Side-chain swaps in a minibinder against a nucleotidyltransferase domain-containing protein

The target is a nucleotidyltransferase domain-containing protein from an Omnitrophica bacterium.

Target sequence: MVKTKPQLRAIVKRLVAQLEEKSIFVQKLILFGSYVTGKAEEYSDMDIAVISDSFRGKGILKRQELLGEALYSLGEPIEALGYTVSEYRNIKPASFLSEIISSGKVIYSKN

Starting binder sequence: DFGFHRGYLMRFVELMSASESEEEVREKFKDLKLEIADEVKDEKAKKALIDELNDIFEDDLEEWKARQ

Backbone model:
Amino acid sequence: MVKTKPQLRAIVKRLVAQLEEKSIFVQKLILFGSYVTGKAEEYSDMDIAVISDSFRGKGILKRQELLGEALYSLGEPIEALGYTVSEYRNIKPASFLSEIISSGKVIYSKN
Amino acid sequence: DFGFHRGYLMRFVELMSASESEEEVREKFKDLKLEIADEVKDEKAKKALIDELNDIFEDDLEEWKARQ
């Protein structure tokens, strides 16, 4: 079953809380992929980019470890990627992040 | 246009996590790039993905080695 808007808001709230418990302080969450294109099906993973300066100085391996630890107890089928605020502001042309920003939907923003 | 991108990024993470030596990491990364070159037909998308993975690899290899 595809998530409703209230269900999505509840998931976002829980996700932010789990990330903060692991000392990942979220600046933005960006939903992308099938949930944004309207092609999501009942068991489709939610694709979420997590924008946080808590990832500064960490390579993709460490970011994925931290995200996995935070997501483990959440019980939702979420696929997450982590980026810094600097990477978000200084987008490399033709990068995956540039695609996420151009086609994705901001579903949470701290400020 | 970059919907396949996440899949290849995750495969990169998995090959790094599963490898037991720098030699194995380099060989598997080479194989992954060859697979991308064969499977991704859009030349701009292929180049962008390979360039991004090369940048990530240079940054992550040192962190990976430190964990061994």

All structures and effects described here are computed predictions, and none has been confirmed by experiment.

Mutant 1 introduces H5A and E52A into the starting binder, the initial parent sequence, and predicted affinity decreases sharply. In the parent, H5 on helix 1 lies against target F96, while E52 on helix 3 touches target S95 and hydrogen-bonds to the F96 backbone. The mutant cannot be placed reliably on the target. Trimming both side chains probably removes the hold around F96, although their separate effects are unknown.

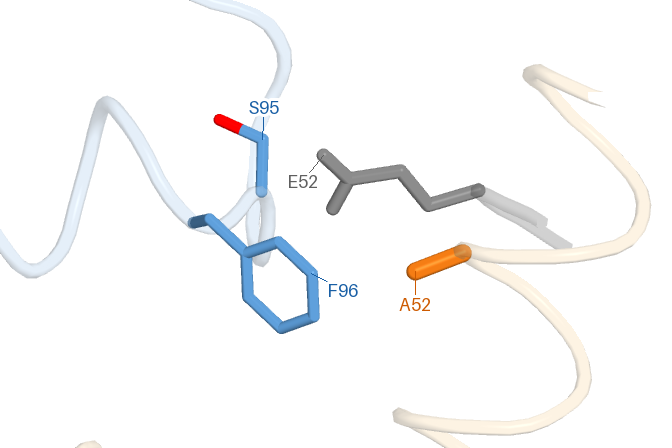
E52A beside target S95 and F96, with the old side chain in gray, the new one in orange and target residues in blue. Each close-up shows one of several predicted models, with close polar atoms joined by dashes; a bond that most other predictions lack is treated as absent in the text.

Mutant 2, with A48R and D60E on helix 3, ranks about level with the parent sequence and is not kept. R48 touches target S95 where alanine touches A94. E60 reproduces the contacts of aspartate, resting on target G59 and I60 and hydrogen-bonding to the backbone of I60 and L61. Binder L9 gains target L81, but R6 loses target F96 and E52 loses its contacts with S95 and F96, so gains and losses may cancel.

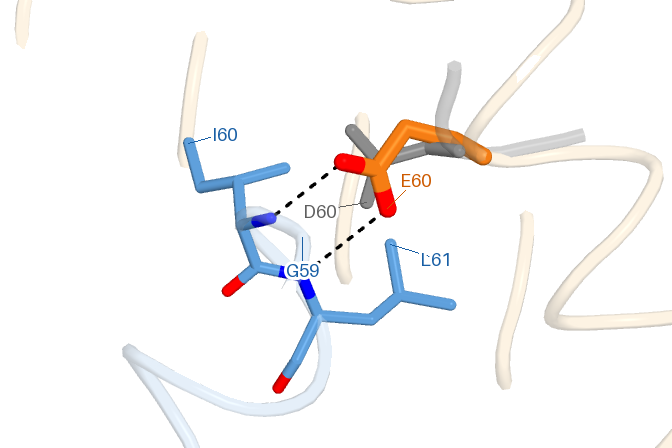
D60E with target G59, I60 and L61.

Mutant 3 carries E63P and R67I and is predicted to bind more weakly. In the parent sequence, E63 hydrogen-bonds to the backbone of target G59, and R67 forms a salt bridge with target E65. The mutant has no dependable modelled complex. Proline cannot make the side-chain hydrogen bond and tends to disrupt helices, so it may distort the end of helix 3.

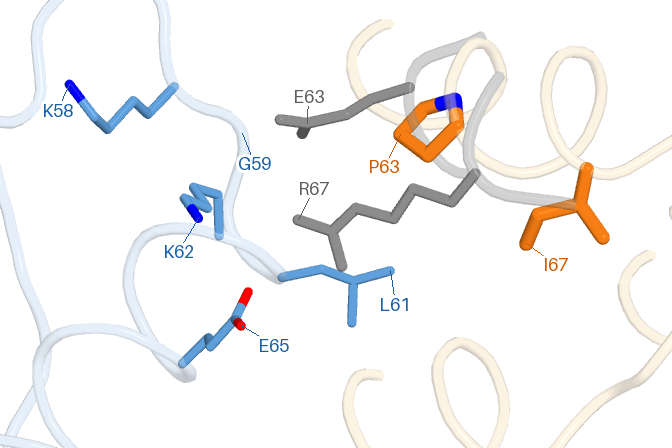
E63P and R67I with target K58, G59, L61, K62 and E65.

With L9A and E63M, mutant 4 ranks far lower. The swaps remove a leucine that meets target F96 and the glutamate that bonds to the target G59 backbone, and the model finds no convincing way to dock the result. Alanine plausibly leaves a hollow beside the aromatic ring, though the lost polar group may also matter.

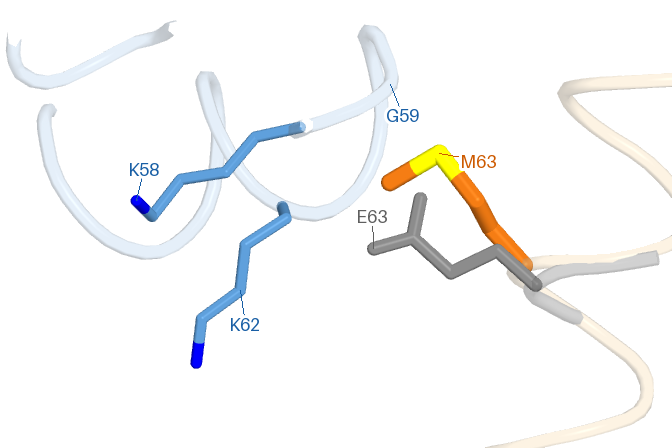
E63M, superimposed on the parent pose, near target K58, G59 and K62.

Mutant 5 combines L9M and M16D, and its predicted affinity is much lower. In the parent sequence, these helix 1 residues cover target F96 and L61, respectively. The mutant's placement is too uncertain to assign contacts. Burying a charged aspartate against a leucine is likely to be costly, and flexible methionine may fill position 9 less well.

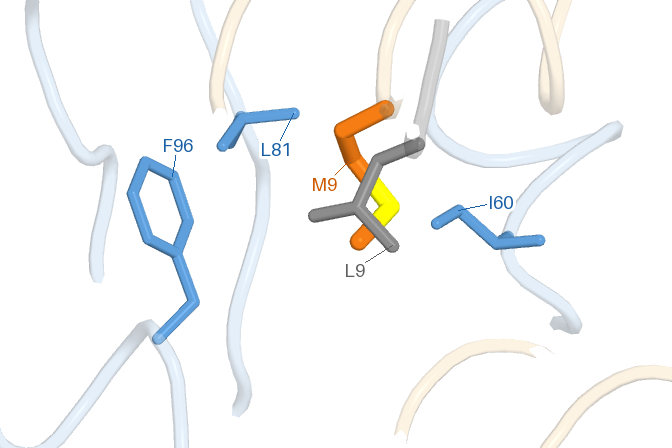
L9M with target I60, L81 and F96.

Mutant 6, bearing F2Y, H5L and D60E, is less likely to bind, by the model. The parent's F2 lies against target F96 and E99, H5 against F96, and D60 against G59 and I60, but no trustworthy arrangement emerges for the mutant. Since D60E is tolerated in mutant 2, the added hydroxyl at position 2 or the loss of polarity at position 5 is the likelier cause.

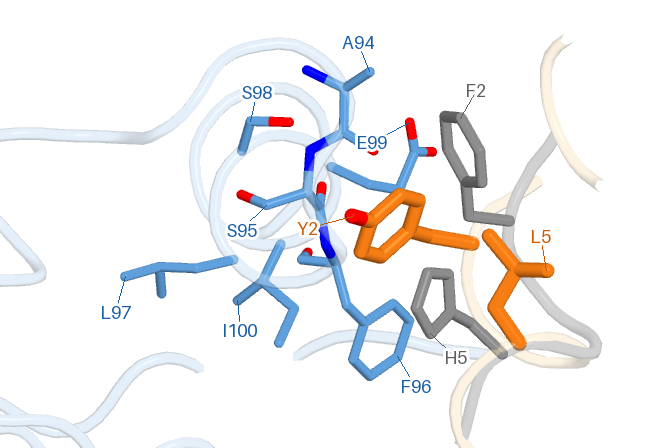
F2Y and H5L, superimposed on the parent pose, beside target residues A94 through I100.

In mutant 7, H5R, R6K and S17R are made together on helix 1, and predicted affinity increases. R5 keeps histidine's contact with target F96, and also reaches S95 and hydrogen-bonds to the A94 backbone. K6 preserves arginine's salt bridges to target D47 and E79, while R17, like serine, only grazes target L61. Binder M10 shifts from target Q64 to E79 and L81, and A48 leaves target A94. The long, hydrogen-bond-donating R5 is a plausible contributor, but this mutant does not isolate it. All three swaps enter the parent sequence.

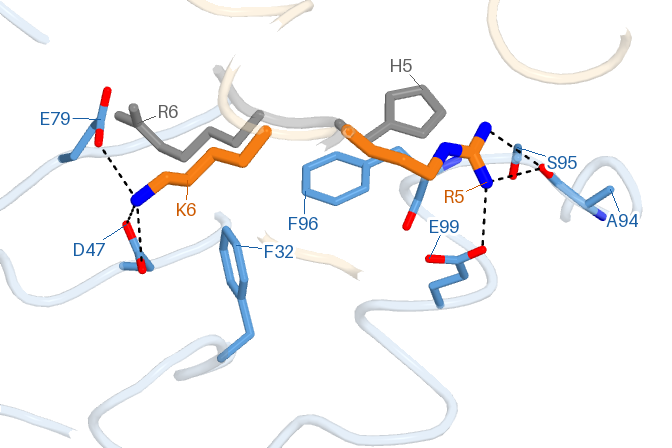
R6K and H5R with target F32, D47, E79, A94, S95, F96 and E99.

Mutant 8 has the single swap E52K and ranks lower than the new parent sequence. Glutamate touches target S95 and hydrogen-bonds to the F96 backbone, whereas lysine makes no lasting contact. Binder R5 also loses its bond to target A94, M10 moves back to target Q64, and F2 gains target F32 and G33. A carboxylate can accept a hydrogen bond from a backbone amide and lysine cannot, which probably explains the decline.

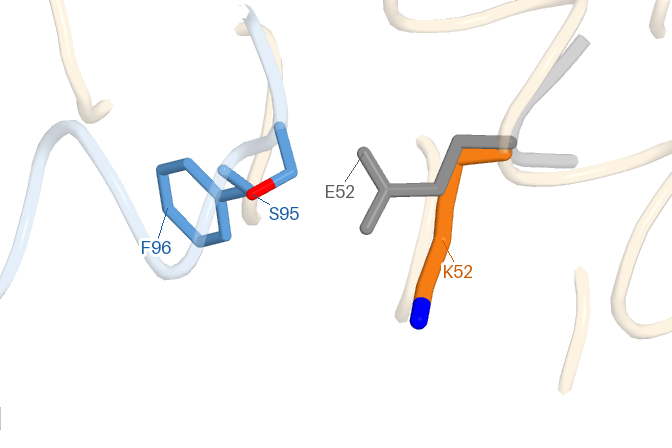
E52K with target S95 and F96.

Mutant 9 pairs M16L with D60E and is predicted to bind more tightly. L16 covers target L61 as methionine does. E60 stays on target G59 and I60 and keeps the backbone hydrogen bond to I60, though not that to L61. Binder F2, M10 and R67 gain target F32, Q64 and L61, respectively, while binder M10, I56 and W64 lose target E79, I60 and L61. Because D60E brings no gain in its earlier combinations, leucine's compact, helix-favoring shape may be what helps, but the contacts do not settle this. Both swaps are carried forward.

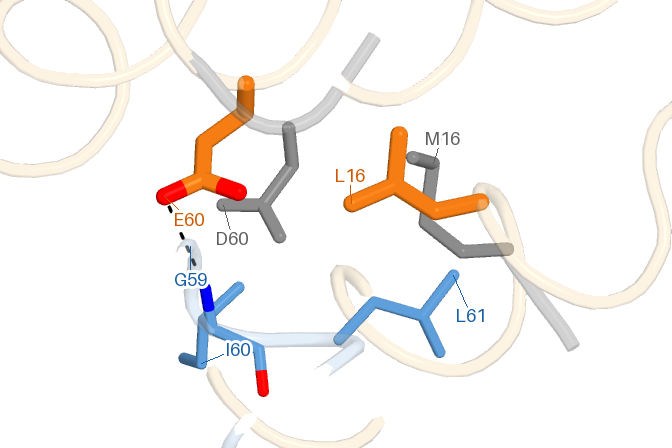
D60E and M16L with target G59, I60 and L61.

For mutant 10, with M10D and E63D, predicted affinity is far lower. The parent's M10 rests on target Q64 and L81, whereas D10 puts a negative charge near target E79. Binder K6 gains packing against E79 but loses its salt bridge to target D47. The shorter D63 touches target G59 without glutamate's hydrogen bond. Repulsion at the target's acidic patch is a likely cause, possibly compounded by that lost bond.

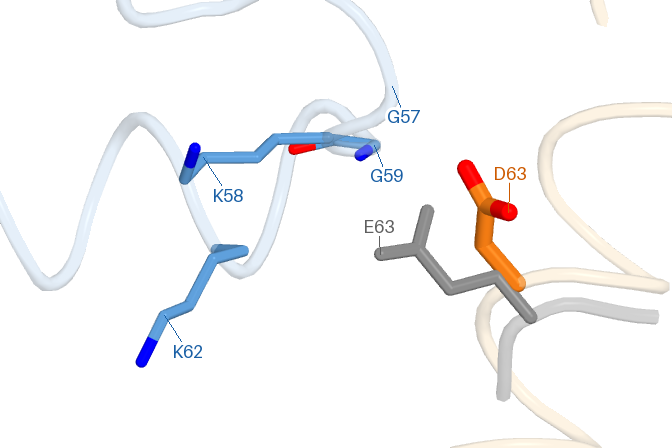
E63D with target G57, K58, G59 and K62.

Mutant 11 contains R5N, M10S and V13M and is much less likely to bind, by the model. In the parent sequence, R5 bonds to the target A94 backbone, lies against F96 and forms a salt bridge with E99. Binder M10 meets target Q64 and L81, and V13 nestles among target I60, L61 and Q64. The mutant's binding mode is unresolved. The shorter side chains at 5 and 10 probably fall short of their partners, and methionine may crowd the space that valine fills.

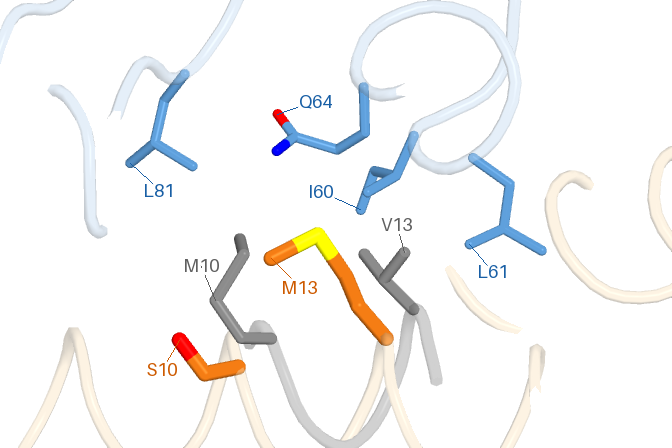
V13M and M10S with target I60, L61, Q64 and L81.

Mutant 12 makes only G7K, and it ranks higher. Neither residue has a persistent contact with the target, and the one change elsewhere is that binder R5 no longer packs against target E99, so the contacts do not explain the gain. Replacing glycine may steady helix 1, and a positive charge may suit the target's acidic residues at a distance. K7 joins the parent sequence.

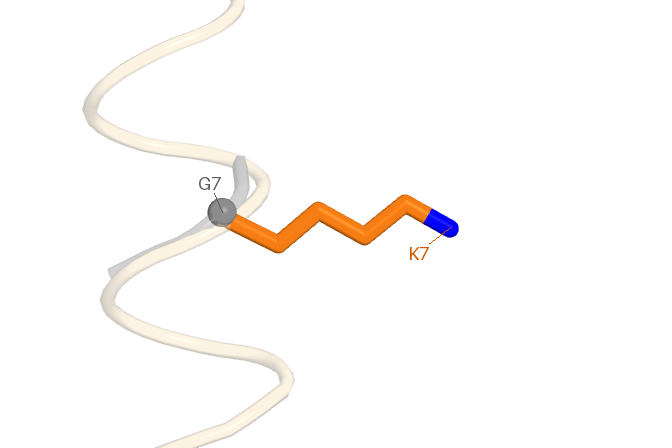
G7K, with no target residue near enough to be drawn.

With D1N and R67S in mutant 13, predicted affinity increases, and both swaps are kept. Binder residue 1, in the loop before helix 1, only brushes target E99 in either form. S67 gives up arginine's salt bridge to target E65 and makes no stable contact in its place, so that bridge appears dispensable. Removing a negative charge near E99 may help, although the contacts offer no clear explanation.

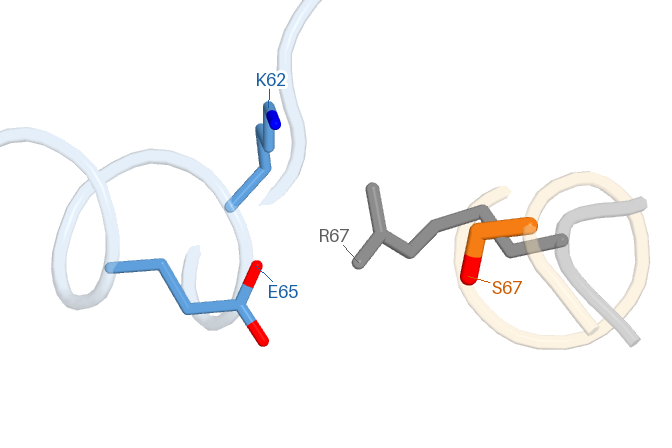
R67S with target K62 and E65.

Mutant 14 carries F2S, F4L and L49I, and its predicted affinity is higher. The parent's F2 spreads across target F32, G33, F96, E99 and I100. The much smaller S2 still touches F96 and makes a backbone hydrogen bond with E99. Binder positions 4 and 49 have no consistent target contact before or after, so any effect there is presumably indirect. No one swap can be credited, but broad aromatic packing at position 2 is evidently not required by the model. This mutant becomes the parent sequence.

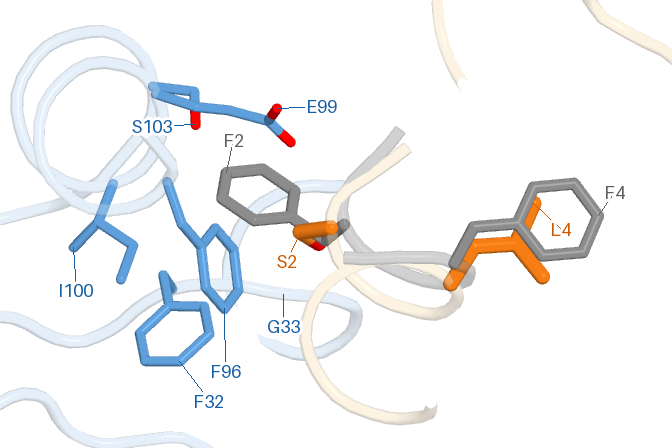
F2S and F4L with target F32, G33, F96, E99, I100 and S103.

Mutant 15, with E52I and E60D, is predicted to bind much more weakly. I52 still lies against target S95 and F96 but cannot hydrogen-bond to the F96 backbone, and binder R5 loses its bond to target A94. D60 keeps its packing and hydrogen bond at target I60 but no longer touches G59. The same bonds to F96 and A94 vanish with E52K, which suggests that E52 both anchors helix 3 and helps position R5. The shorter acid at 60 may add to the loss.

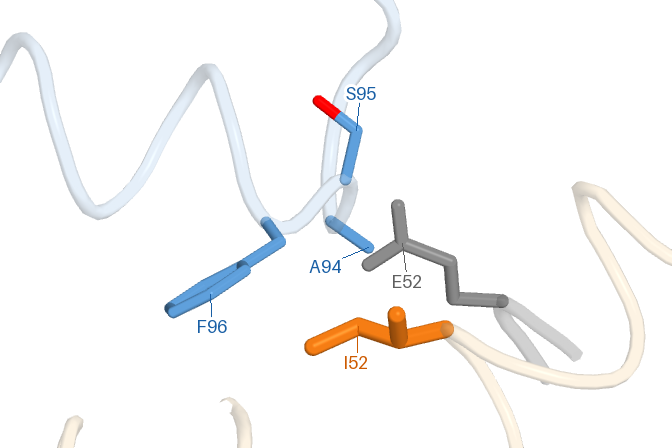
E52I with target A94, S95 and F96.

R5A is the sole swap in mutant 16, and predicted affinity decreases steeply. Alanine remains in contact with target F96 but loses the hydrogen bond to the A94 backbone and the salt bridge to E99. No other contact changes, so arginine's value appears to lie in its reach and its charged, hydrogen-bonding tip.

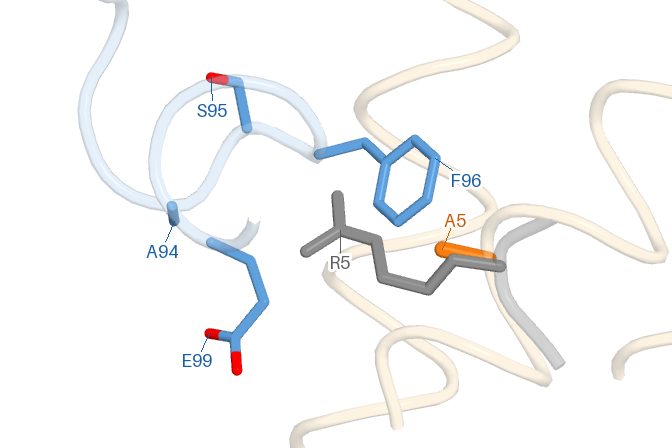
R5A with target A94, S95, F96 and E99.

Mutant 17 combines S2L, V13L and E60N and ranks lower. L2 touches target F32, F96, E99 and I100 but lacks the backbone hydrogen bond seen with serine. L13 meets the same target residues as valine, and N60 keeps the bond to the target I60 backbone while losing the packing on G59 and I60. Binder R5 gains target S95 and E63 bonds to the target G59 backbone, whereas K6 and M10 stop packing against target D47 and Q64, respectively. A looser fit at 60 or crowding at 13 may outweigh the added contacts.

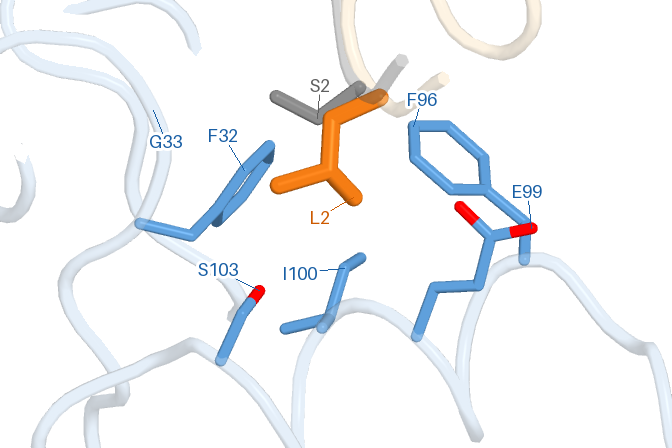
S2L with target F32, G33, F96, E99, I100 and S103.

Mutant 18 introduces M10Q, A48L and E60L and is far less likely to bind, by the model. In the parent sequence, M10 touches target Q64, A48 has no regular partner, and E60 sits on target G59 and I60, bonding to the I60 backbone. The model cannot position the mutant with confidence. Leucine at 60 would leave that backbone group without its polar partner, a plausible penalty, although the other swaps may contribute.

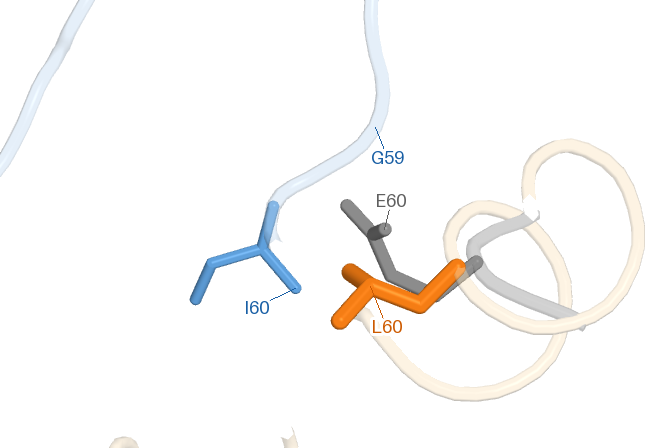
E60L, superimposed on the parent pose, beside target G59 and I60.

The best design overall is mutant 14, which ranks far higher than the starting binder and has a confidently predicted interface. It carries D1N, F2S, F4L, H5R, R6K, G7K, M16L, S17R, L49I, D60E and R67S.

Final binder sequence: NSGLRKKYLMRFVELLRASESEEEVREKFKDLKLEIADEVKDEKAKKAIIDELNDIFEDELEEWKASQ

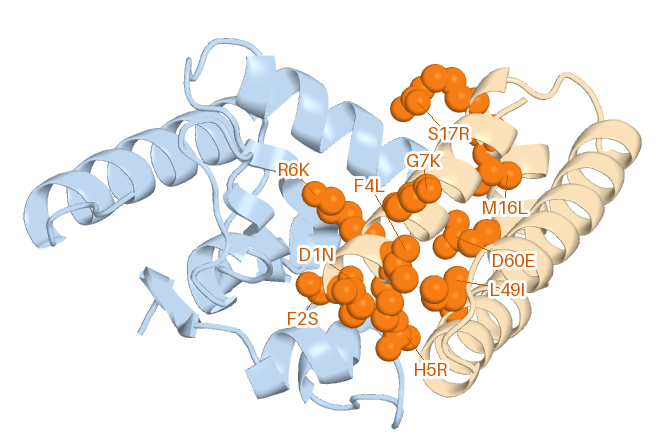
The final complex, with the target in pale blue, the binder in pale orange and side chains that differ from the start as orange spheres.

The predictions favor a binder whose helix 1 presents a nonpolar face, with L9 against target I60, L81 and F96, with F12, V13 and L16 over target I60 and L61, and with M10 beside target Q64. Positive charges border this face. Arginine at binder position 5 engages target A94, F96 and E99, and lysine or arginine at 6 pairs with target D47 and E79. On helix 3, the model favors glutamates at 52 and 60, which hydrogen-bond to the target backbone at F96 and I60. Single swaps support R5, E52 and the non-contacting K7, while the other preferences rest on modelled contacts and combined swaps.

The predictions disfavor shortening binder R5, replacing E52 or E60 with side chains that cannot accept a hydrogen bond, and placing an acid at 10 or 16, next to target E79 or L61. Mutants that replace binder L9, enlarge V13 or put proline at 63 also rank lower, always in company with other swaps. Neither a large side chain at binder position 2 nor a salt bridge from position 67 appears necessary for higher predicted affinity.